Student: A lone tyrosine sits among the mostly charged and polar side chains of this helical site. It belongs to our target, a DUF1311 domain-containing protein from Verrucomicrobiaceae.

The target sequence is: MKLPSMLFLLAFAPLTVHAQSNAEMKEEAGSILDKSDQAMNKAYQQLLSILNDEGKKRLRETQRAWLAYRDAQAGFDSHHMAGGTGEGLERLGSLNMLTGERTKRLQEDYKRFKEFQ

The binder, a nanobody, starts as: QVQLVESGGGLVQPGGSLRLSCAASGFYVFSATMGWYRQAPGKQRELVARFTILEEPYYADSVKGRFTISGDNAKNTVYLQMNSLKPEDTAVYYCNAEKRRYYSGGGYDNYWGQGTQVTVSS

Here is the predicted structure of the unmutated complex.
Amino acid sequence: MKLPSMLFLLAFAPLTVHAQSNAEMKEEAGSILDKSDQAMNKAYQQLLSILNDEGKKRLRETQRAWLAYRDAQAGFDSHHMAGGTGEGLERLGSLNMLTGERTKRLQEDYKRFKEFQ
Amino acid sequence: QVQLVESGGGLVQPGGSLRLSCAASGFYVFSATMGWYRQAPGKQRELVARFTILEEPYYADSVKGRFTISGDNAKNTVYLQMNSLKPEDTAVYYCNAEKRRYYSGGGYDNYWGQGTQVTVSS
């Protein structure tokens, strides 16, 4: 007759914490930006598809100008970290945020101009 | 990882047509500047056509009116429709992707496919 002790020793699996390198963090942030760019490009193409030739020309002009603005603004947002290891991450974060804002604007424009069909 | 795979080359008679395809993976073609280049034996590689959603396509003078570049977002593929082919169009055709670099001072990274042979001969 054996009654084993009811003391269950829960083996606590060690939490494997690995620090992301700057390169790994930049790769992850770049992947997130690629998805944001794709969402923006989808919204852009949807709006482009409902415009006449003049509207298409004007929209292409705005998108080219906005891309130049995005680059400059992201550079400004990260300039305090120039030469440091955090500059790239701050820049990528700014690019991602700005791209999300542009996507919303393009989607709002699509809804407005679709009413004129 | 970025990869470009060309297809659709082959042997065709003068006046014939071919459609080249460039299937991309690891990035979105509409987020890049896509191009078709060609290189004949003993010659430098030359730009044939360039595609971006931001501008009208570009064509080299030697192919204007005969070649059309286009993109298919759903298939993540760029095409080169080549009509009225001439013996002078004989070359290896390469797909190129020019992707924007967001770090390290900006600039662009270029990626190339393996090439597909186009031969225009009687």
């Amino acid at each position: 007759m054996k009654l084993p002790s009811m003391l269950f020793l829960l083996a606590f699996a060690p939490l494997t914490v690995h620090a992301q390198s700057n390169a790994e963090m930049k790769e992850e942030a770049g992947s997130i930006l690629d998805k944001s760019d794709q969402a923006m490009n989808k919204a852009y193409q949807q709006l482009l598809s409902i415009l006449n030739d003049e509207g298409k020309k004007r929209l292409r002009e705005t998108q080219r100008a906005w891309l130049a603005y995005r680059d400059a603004q992201a550079g400004f947002d990260s300039h305090h970290m120039a030469g440091g290891t955090g500059e790239g991450l701050e820049r990528l974060g700014s690019l991602n945020m700005l791209t999300g804002e542009r996507t919303k604007r393009l989607q709002e424009d699509y809804k407005r101009f679709k009413e004129f069909q | 990882q970025v990869q470009l795979v060309e297809s659709g080359g082959g042997l065709v008679q003068p006046g014939g047509s071919l459609r080249l395809s460039c299937a991309a993976s690891g990035f979105y073609v509409f987020s890049a500047t896509m191009g078709w280049y060609r290189q004949a034996p003993g010659k430098q590689r030359e730009l044939v056509a360039r595609f971006t959603i931001l501008e009208e396509p570009y064509y080299a003078d030697s192919v204007k009116g005969r070649f059309t570049i286009s993109g298919d977002n759903a298939k993540n593929t760029v095409y080169l429709q080549m009509n009225s082919l001439k013996p002078e169009d004989t070359a290896v055709y390469y797909c190129n992707a020019e992707k924007r670099r967001y770090y390290s001072g900006g600039g662009y990274d270029n990626y190339w496919g393996q090439g597909t042979q186009v031969t225009v001969s009687s």

How should I read the results?

Tutor: All structures and effects come from computation, with nothing measured by experiment. Each mutant is compared with the parent sequence, meaning the best design so far. Numbering runs sequentially along each chain, without an antibody scheme.

Student: What does E55D do in the binder's CDR2?

Tutor: The modelled interface deteriorates. Glu55 only grazes the target's Arg60 and Arg64, and the shorter aspartate yields no reliable pose. Such faint contacts do not explain the loss.

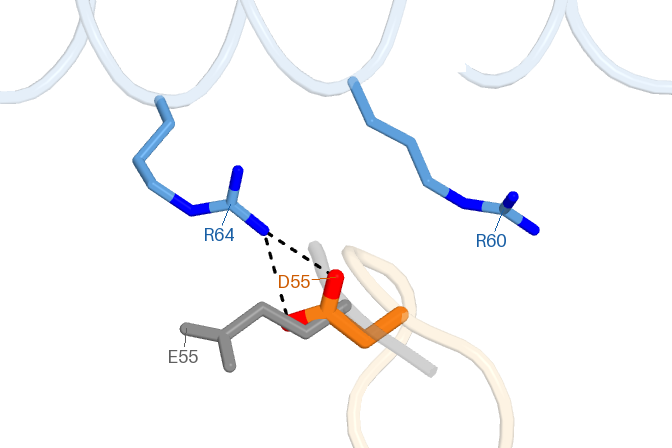
E55D is shown near Arg60 and Arg64, with the old side chain gray, the new one orange and target residues blue. Each close-up shows one of several predicted models, with close polar atoms joined by dashes; the text follows the consensus of the predictions, so the two can differ.

Student: And its neighbour, E56S?

Tutor: It scores below the parent sequence. Glu56 forms a salt bridge with the target's Arg60, whereas the serine mutant cannot be placed confidently. Serine is short and neutral, so losing that charge pair is a likely cause.

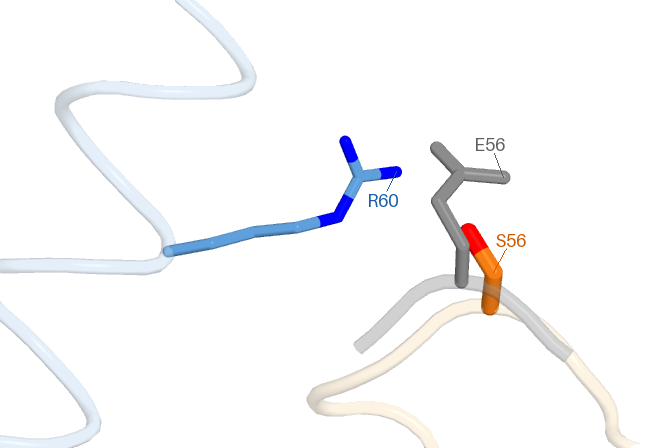
E56S is shown beside the target's Arg60.

Student: What about Y103I in CDR3?

Tutor: That is a predicted gain, and it becomes the parent sequence. Tyr103 rests against the target's Lys26 and Gly88; isoleucine keeps Gly88 and reaches Leu92, plausibly a good nonpolar partner. The binder's Arg100 also loses its close approach to the like-charged target Arg70, though binder Tyr102 gives up a hydrogen bond to target Asp37.

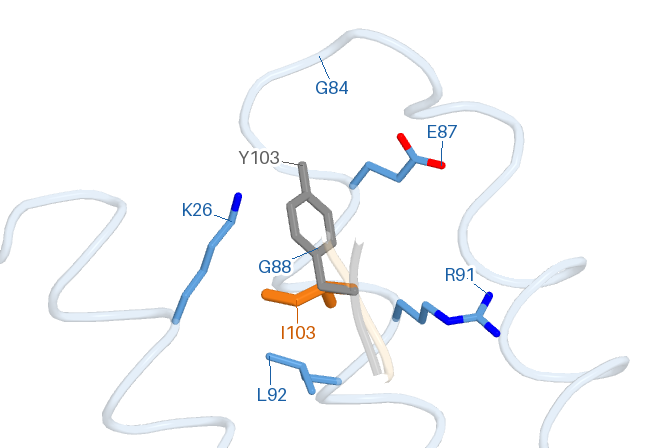
Y103I is shown with the target's Lys26, Gly88 and Leu92.

Student: How do S31N, E55D and E98I fare together?

Tutor: The modelled interface improves, and all three are carried forward. In CDR1, Ser31 hydrogen-bonds to the target's Asn41. Asparagine keeps that bond, adds others to the backbone of Asp34 and Gln38, and touches Asp37. Asp55 now forms a salt bridge with target Arg64, while CDR3 position 98 has no steady contact before or after. No single substitution can take the credit, but E55D lost on its own earlier, so context seems to matter.

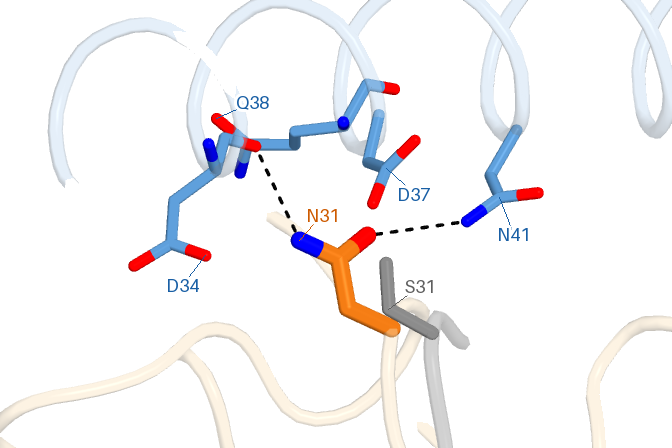
S31N is shown among the target's Asp34, Asp37, Gln38 and Asn41.

Student: What happens with Y28F, N31L and Y102D?

Tutor: A large predicted loss follows, with no trustworthy pose. In the parent sequence, CDR1's Tyr28 lies against the target's Asp34, Lys35 and Gln38. CDR3's Tyr102 touches Leu33 and Leu95 and hydrogen-bonds to Arg70 and, through backbone, Arg91. The mutant removes a hydroxyl at 28, the bonding amide at 31 and a ring at 102, and any of these could matter.

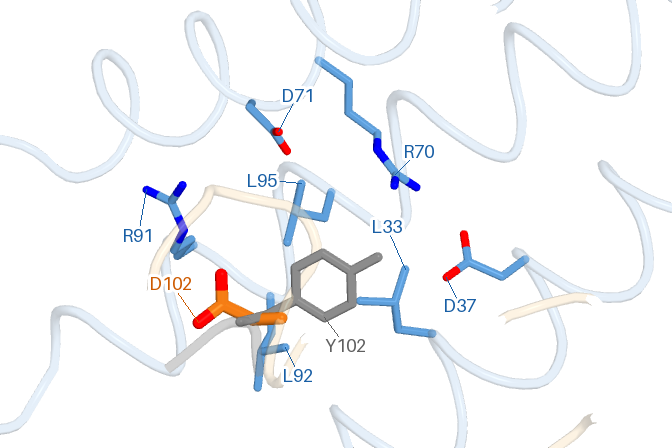
Y102D is shown near the target's Leu33, Arg70, Arg91 and Leu95, with the mutant laid onto the earlier design's pose.

Student: And Y28P alone?

Tutor: It scores far below the parent sequence and has no dependable placement. Proline probably cannot cover the target's Asp34, Lys35 and Gln38 as tyrosine does, and it also restricts the loop's backbone.

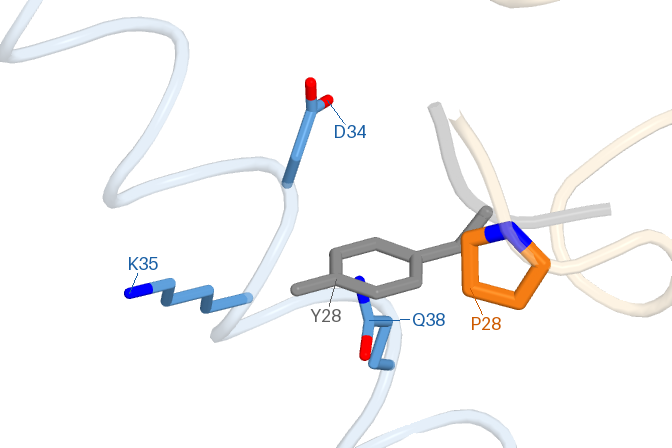
Y28P is shown with the target's Asp34, Lys35 and Gln38.

Student: What does S104E do in CDR3?

Tutor: It is predicted to bind better and becomes the parent sequence. Ser104 has no steady partner, while glutamate reaches the target's Arg91, although it also approaches the like-charged Glu87. The binder's Tyr102 exchanges its hydrogen bond to target Arg70 for one to Asp34, and binder Ile103 leaves Lys26 and Gly88. The benefit may come from added reach or a resettled loop.

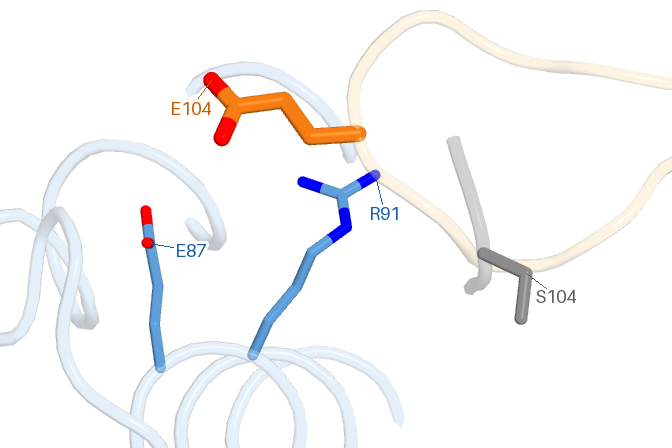
S104E is shown with the target's Glu87 and Arg91, with the old binder laid onto the new pose.

Student: What about N31S with L54Y?

Tutor: The modelled interface deteriorates sharply, leaving no credible pose. CDR2's Leu54 fits against the target's Gln63 and Leu67, with backbone hydrogen bonds to Tyr44, that lone tyrosine, and Arg60. A ring may be too bulky there, and serine probably cannot reproduce Asn31's bonds, but the two effects cannot be separated.

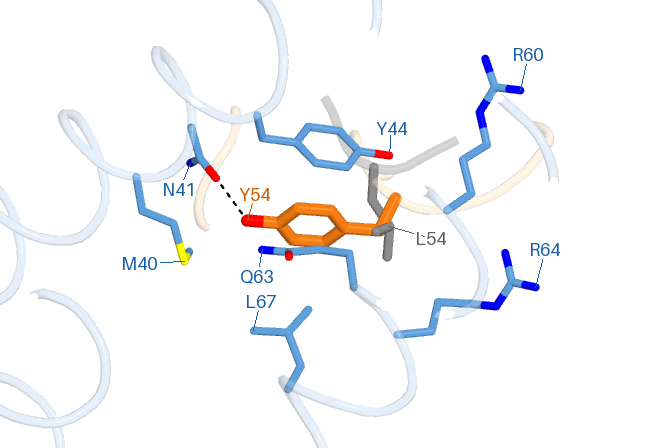
L54Y is shown among the target's Tyr44, Arg60, Gln63 and Leu67.

Student: How does Y102E fare?

Tutor: It is predicted to bind much worse, and its position on the target is unresolved. Here Tyr102 lies against the target's Leu33, Asp34 and Leu92 and hydrogen-bonds to Asp34 and Asp37. Glutamate would lose the ring and bring negative charge toward two aspartates. That reasoning also fits the earlier mutant containing Y102D.

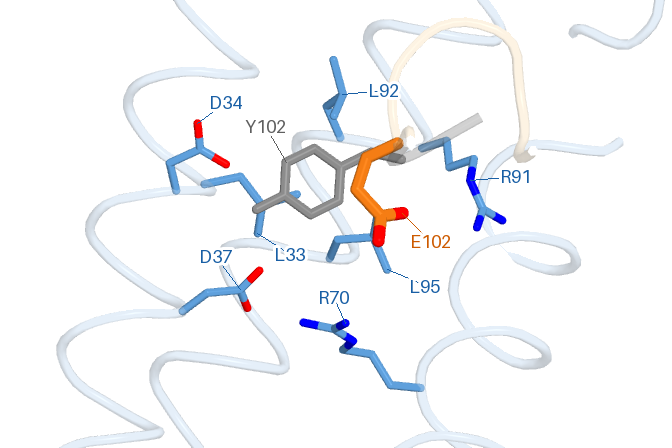
Y102E is shown with the target's Leu33, Asp34, Asp37 and Leu92.

Student: And Y28D, N31S and I103Y together?

Tutor: They score far below the parent sequence, without a reliable pose. Aspartate would replace Tyr28's ring with a negative charge near the target's Asp34, and serine removes Asn31's amide. Ile103 by now only brushes target Arg91, so its contacts say little. Blame cannot be assigned to one substitution.

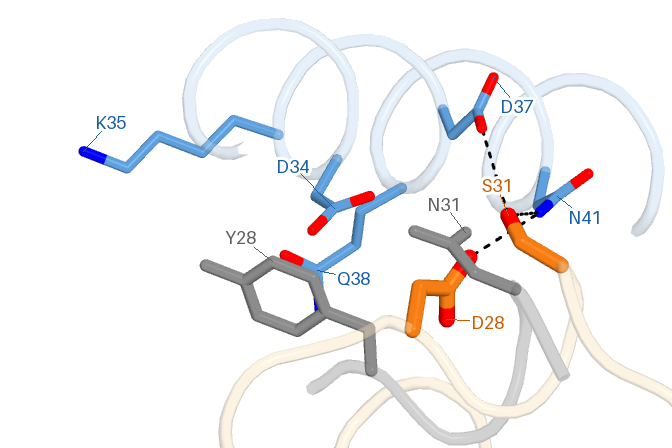
N31S and Y28D are shown with the target's Asp34, Lys35, Asp37, Gln38 and Asn41.

Student: What does R100G do in CDR3?

Tutor: It brings a large predicted loss, and no confident placement emerges. Arg100 forms a salt bridge with the target's Asp71, despite lying near the positive Arg91. Glycine removes that bridge and may also make the loop too flexible.

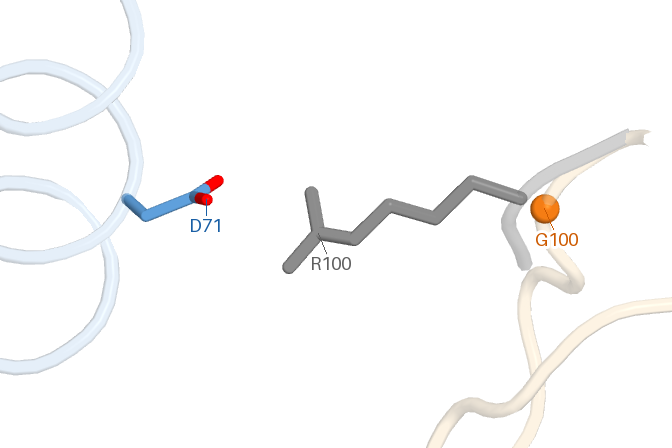
R100G is shown beside the target's Asp71, with the mutant laid onto the earlier design's pose.

Student: What about L54M?

Tutor: It scores about level with the parent sequence, so leucine stays. Methionine retains the backbone bonds to the target's Tyr44 and Arg60 and the contacts with Gln63 and Leu67, while adding packing against Tyr44 and Arg64. A flexible nonpolar chain seems to fit, but touching more residues brings no clear advantage.

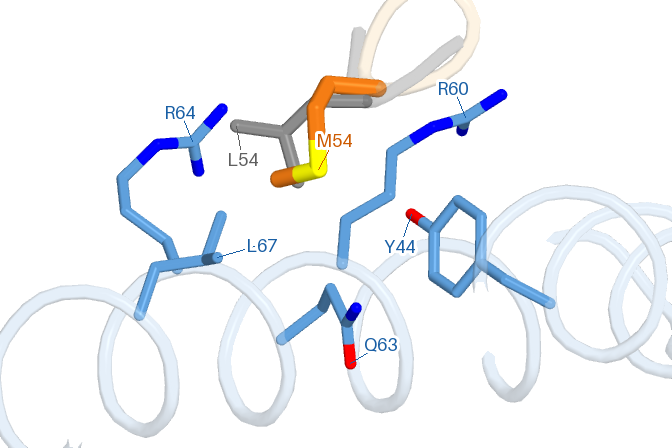
L54M is shown among the target's Tyr44, Arg60, Gln63, Arg64 and Leu67.

Student: And Y28M?

Tutor: The modelled interface deteriorates greatly, with no dependable pose. Methionine is long but lacks a flat ring and a hydroxyl, which suggests that length alone cannot replace Tyr28 against the target's Asp34, Lys35 and Gln38.

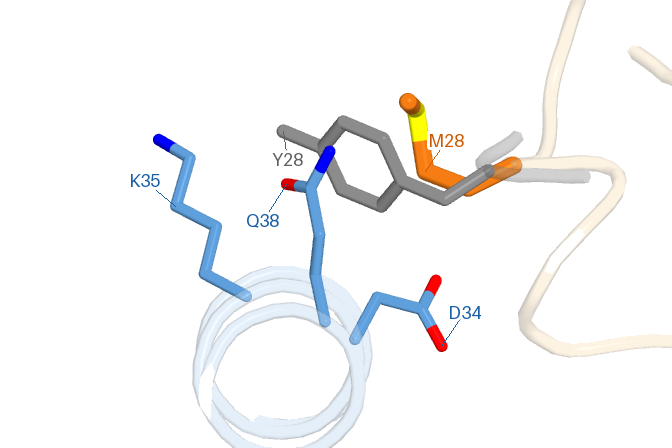
Y28M is shown beside the target's Asp34, Lys35 and Gln38.

Student: How does F30Y fare in CDR1?

Tutor: It is predicted to bind much worse. Phe30 lies against the target's Asn41 and Gln45, with a backbone bond to Asn41. Tyrosine keeps that bond and adds one to Gln45, but stops packing against Asn41. Elsewhere, the binder's Lys99 loses a salt bridge to target Asp34, its Tyr102 switches a hydrogen bond from Asp34 to Arg70, and its Ile53 leaves Tyr44. Accommodating the hydroxyl may shift the binder at too great a cost.

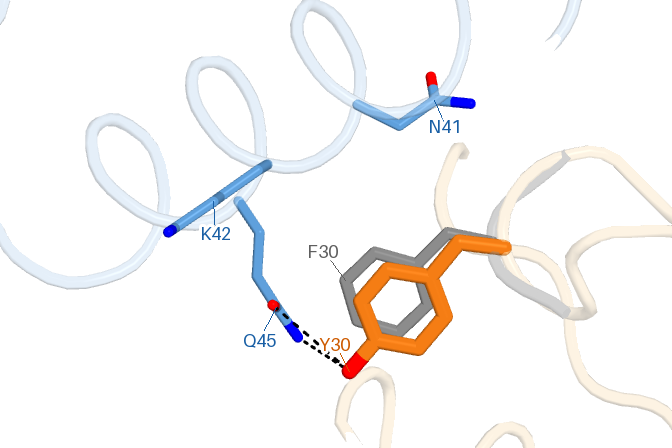
F30Y is shown with the target's Asn41, Lys42 and Gln45.

Student: What happens with F30I and E104I?

Tutor: The pair gives a predicted gain and enters the parent sequence. Ile30 keeps the backbone bond to the target's Asn41 and settles against Gln38, Asn41 and Lys42, leaving Gln45, which now hydrogen-bonds to the binder's framework Asn73. Ile104 gives up target Arg91 and rests against Glu87 without glutamate's like charge. A snugger fit, less repulsion or both could be responsible.

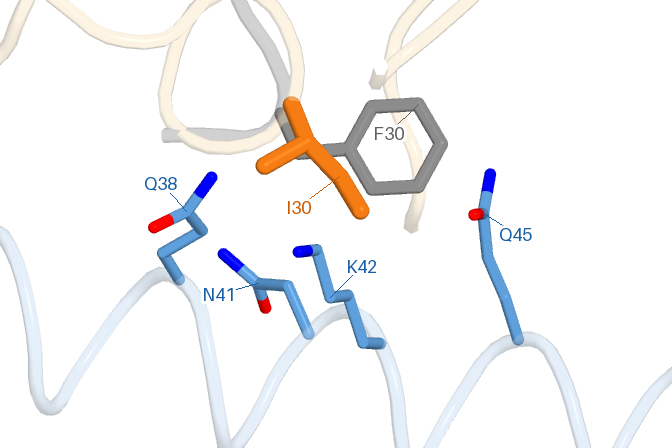
F30I is shown among the target's Gln38, Asn41, Lys42 and Gln45.

Student: What about Y28L with I53N?

Tutor: That mutant scores far below the parent sequence. Leu28 retains only the target's Gln38, losing Asp34 and Lys35. In CDR2, Ile53 lies against target Asn41, Tyr44 and Gln45; asparagine hydrogen-bonds to Asn41 and Gln45 but loses Tyr44. The new bonds apparently do not repay the lost packing, though either substitution could dominate.

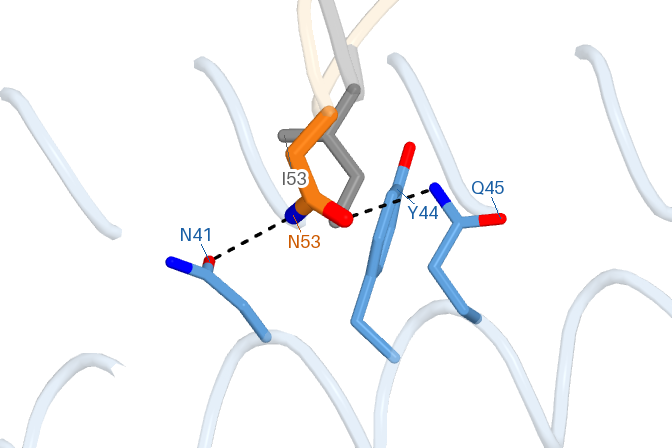
I53N is shown with the target's Asn41, Tyr44 and Gln45.

Student: And Y28H with I103T?

Tutor: The result is a predicted loss. His28 keeps the target's Asp34 and Gln38 and hydrogen-bonds to Gln38, but no longer reaches Lys35. Thr103 just skims target Arg91, as isoleucine does. The smaller ring may be the cause, although it is not tested alone.

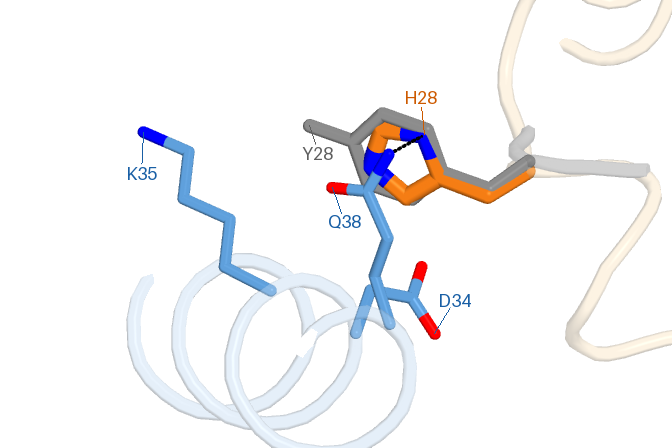
Y28H is shown with the target's Asp34, Lys35 and Gln38.

Student: Which design comes out best overall?

Tutor: The one carrying F30I, S31N, E55D, E98I, Y103I and S104I relative to the start. It is predicted to bind far better than the starting nanobody, with moderate confidence in its modelled interface.

Its sequence is: QVQLVESGGGLVQPGGSLRLSCAASGFYVINATMGWYRQAPGKQRELVARFTILDEPYYADSVKGRFTISGDNAKNTVYLQMNSLKPEDTAVYYCNAIKRRYIIGGGYDNYWGQGTQVTVSS

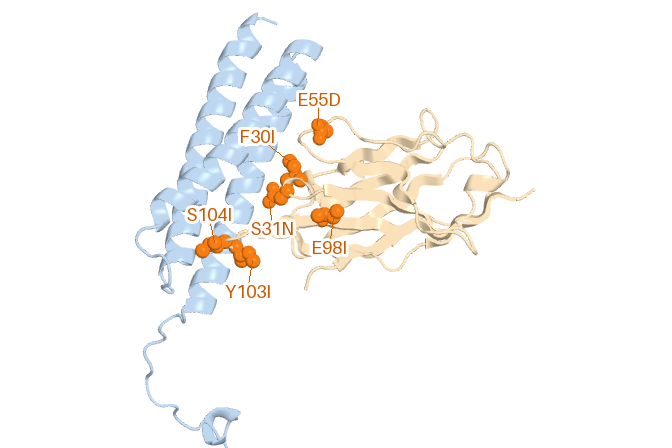
The final complex shows the target in pale blue and the binder in pale orange, with side chains that differ from the start as orange spheres.

Student: So what does this target want from a binder?

Tutor: The predictions favor keeping two binder tyrosines: Tyr28 across the target's Asp34, Lys35 and Gln38, and Tyr102 between its leucines and aspartates. They also favor complementary charges, with binder Arg100 facing Asp71 and Glu56 facing Arg60. Asp55 pairs with target Arg64, but is part of a gain only alongside other substitutions.

Around the target's Asn41, the preferred design has a hydrogen-bonding asparagine at binder position 31 and isoleucines at 30 and 53, though none is tested alone. Position 54 accepts leucine or methionine against target Leu67. Isoleucine beats tyrosine at 103, and at 104 it belongs to an improved pair.

The predictions argue against replacing Tyr28, putting an acid at 102 or a tyrosine at 30, stripping the charge from 56 or 100, and trading established packing for an extra hydrogen bond.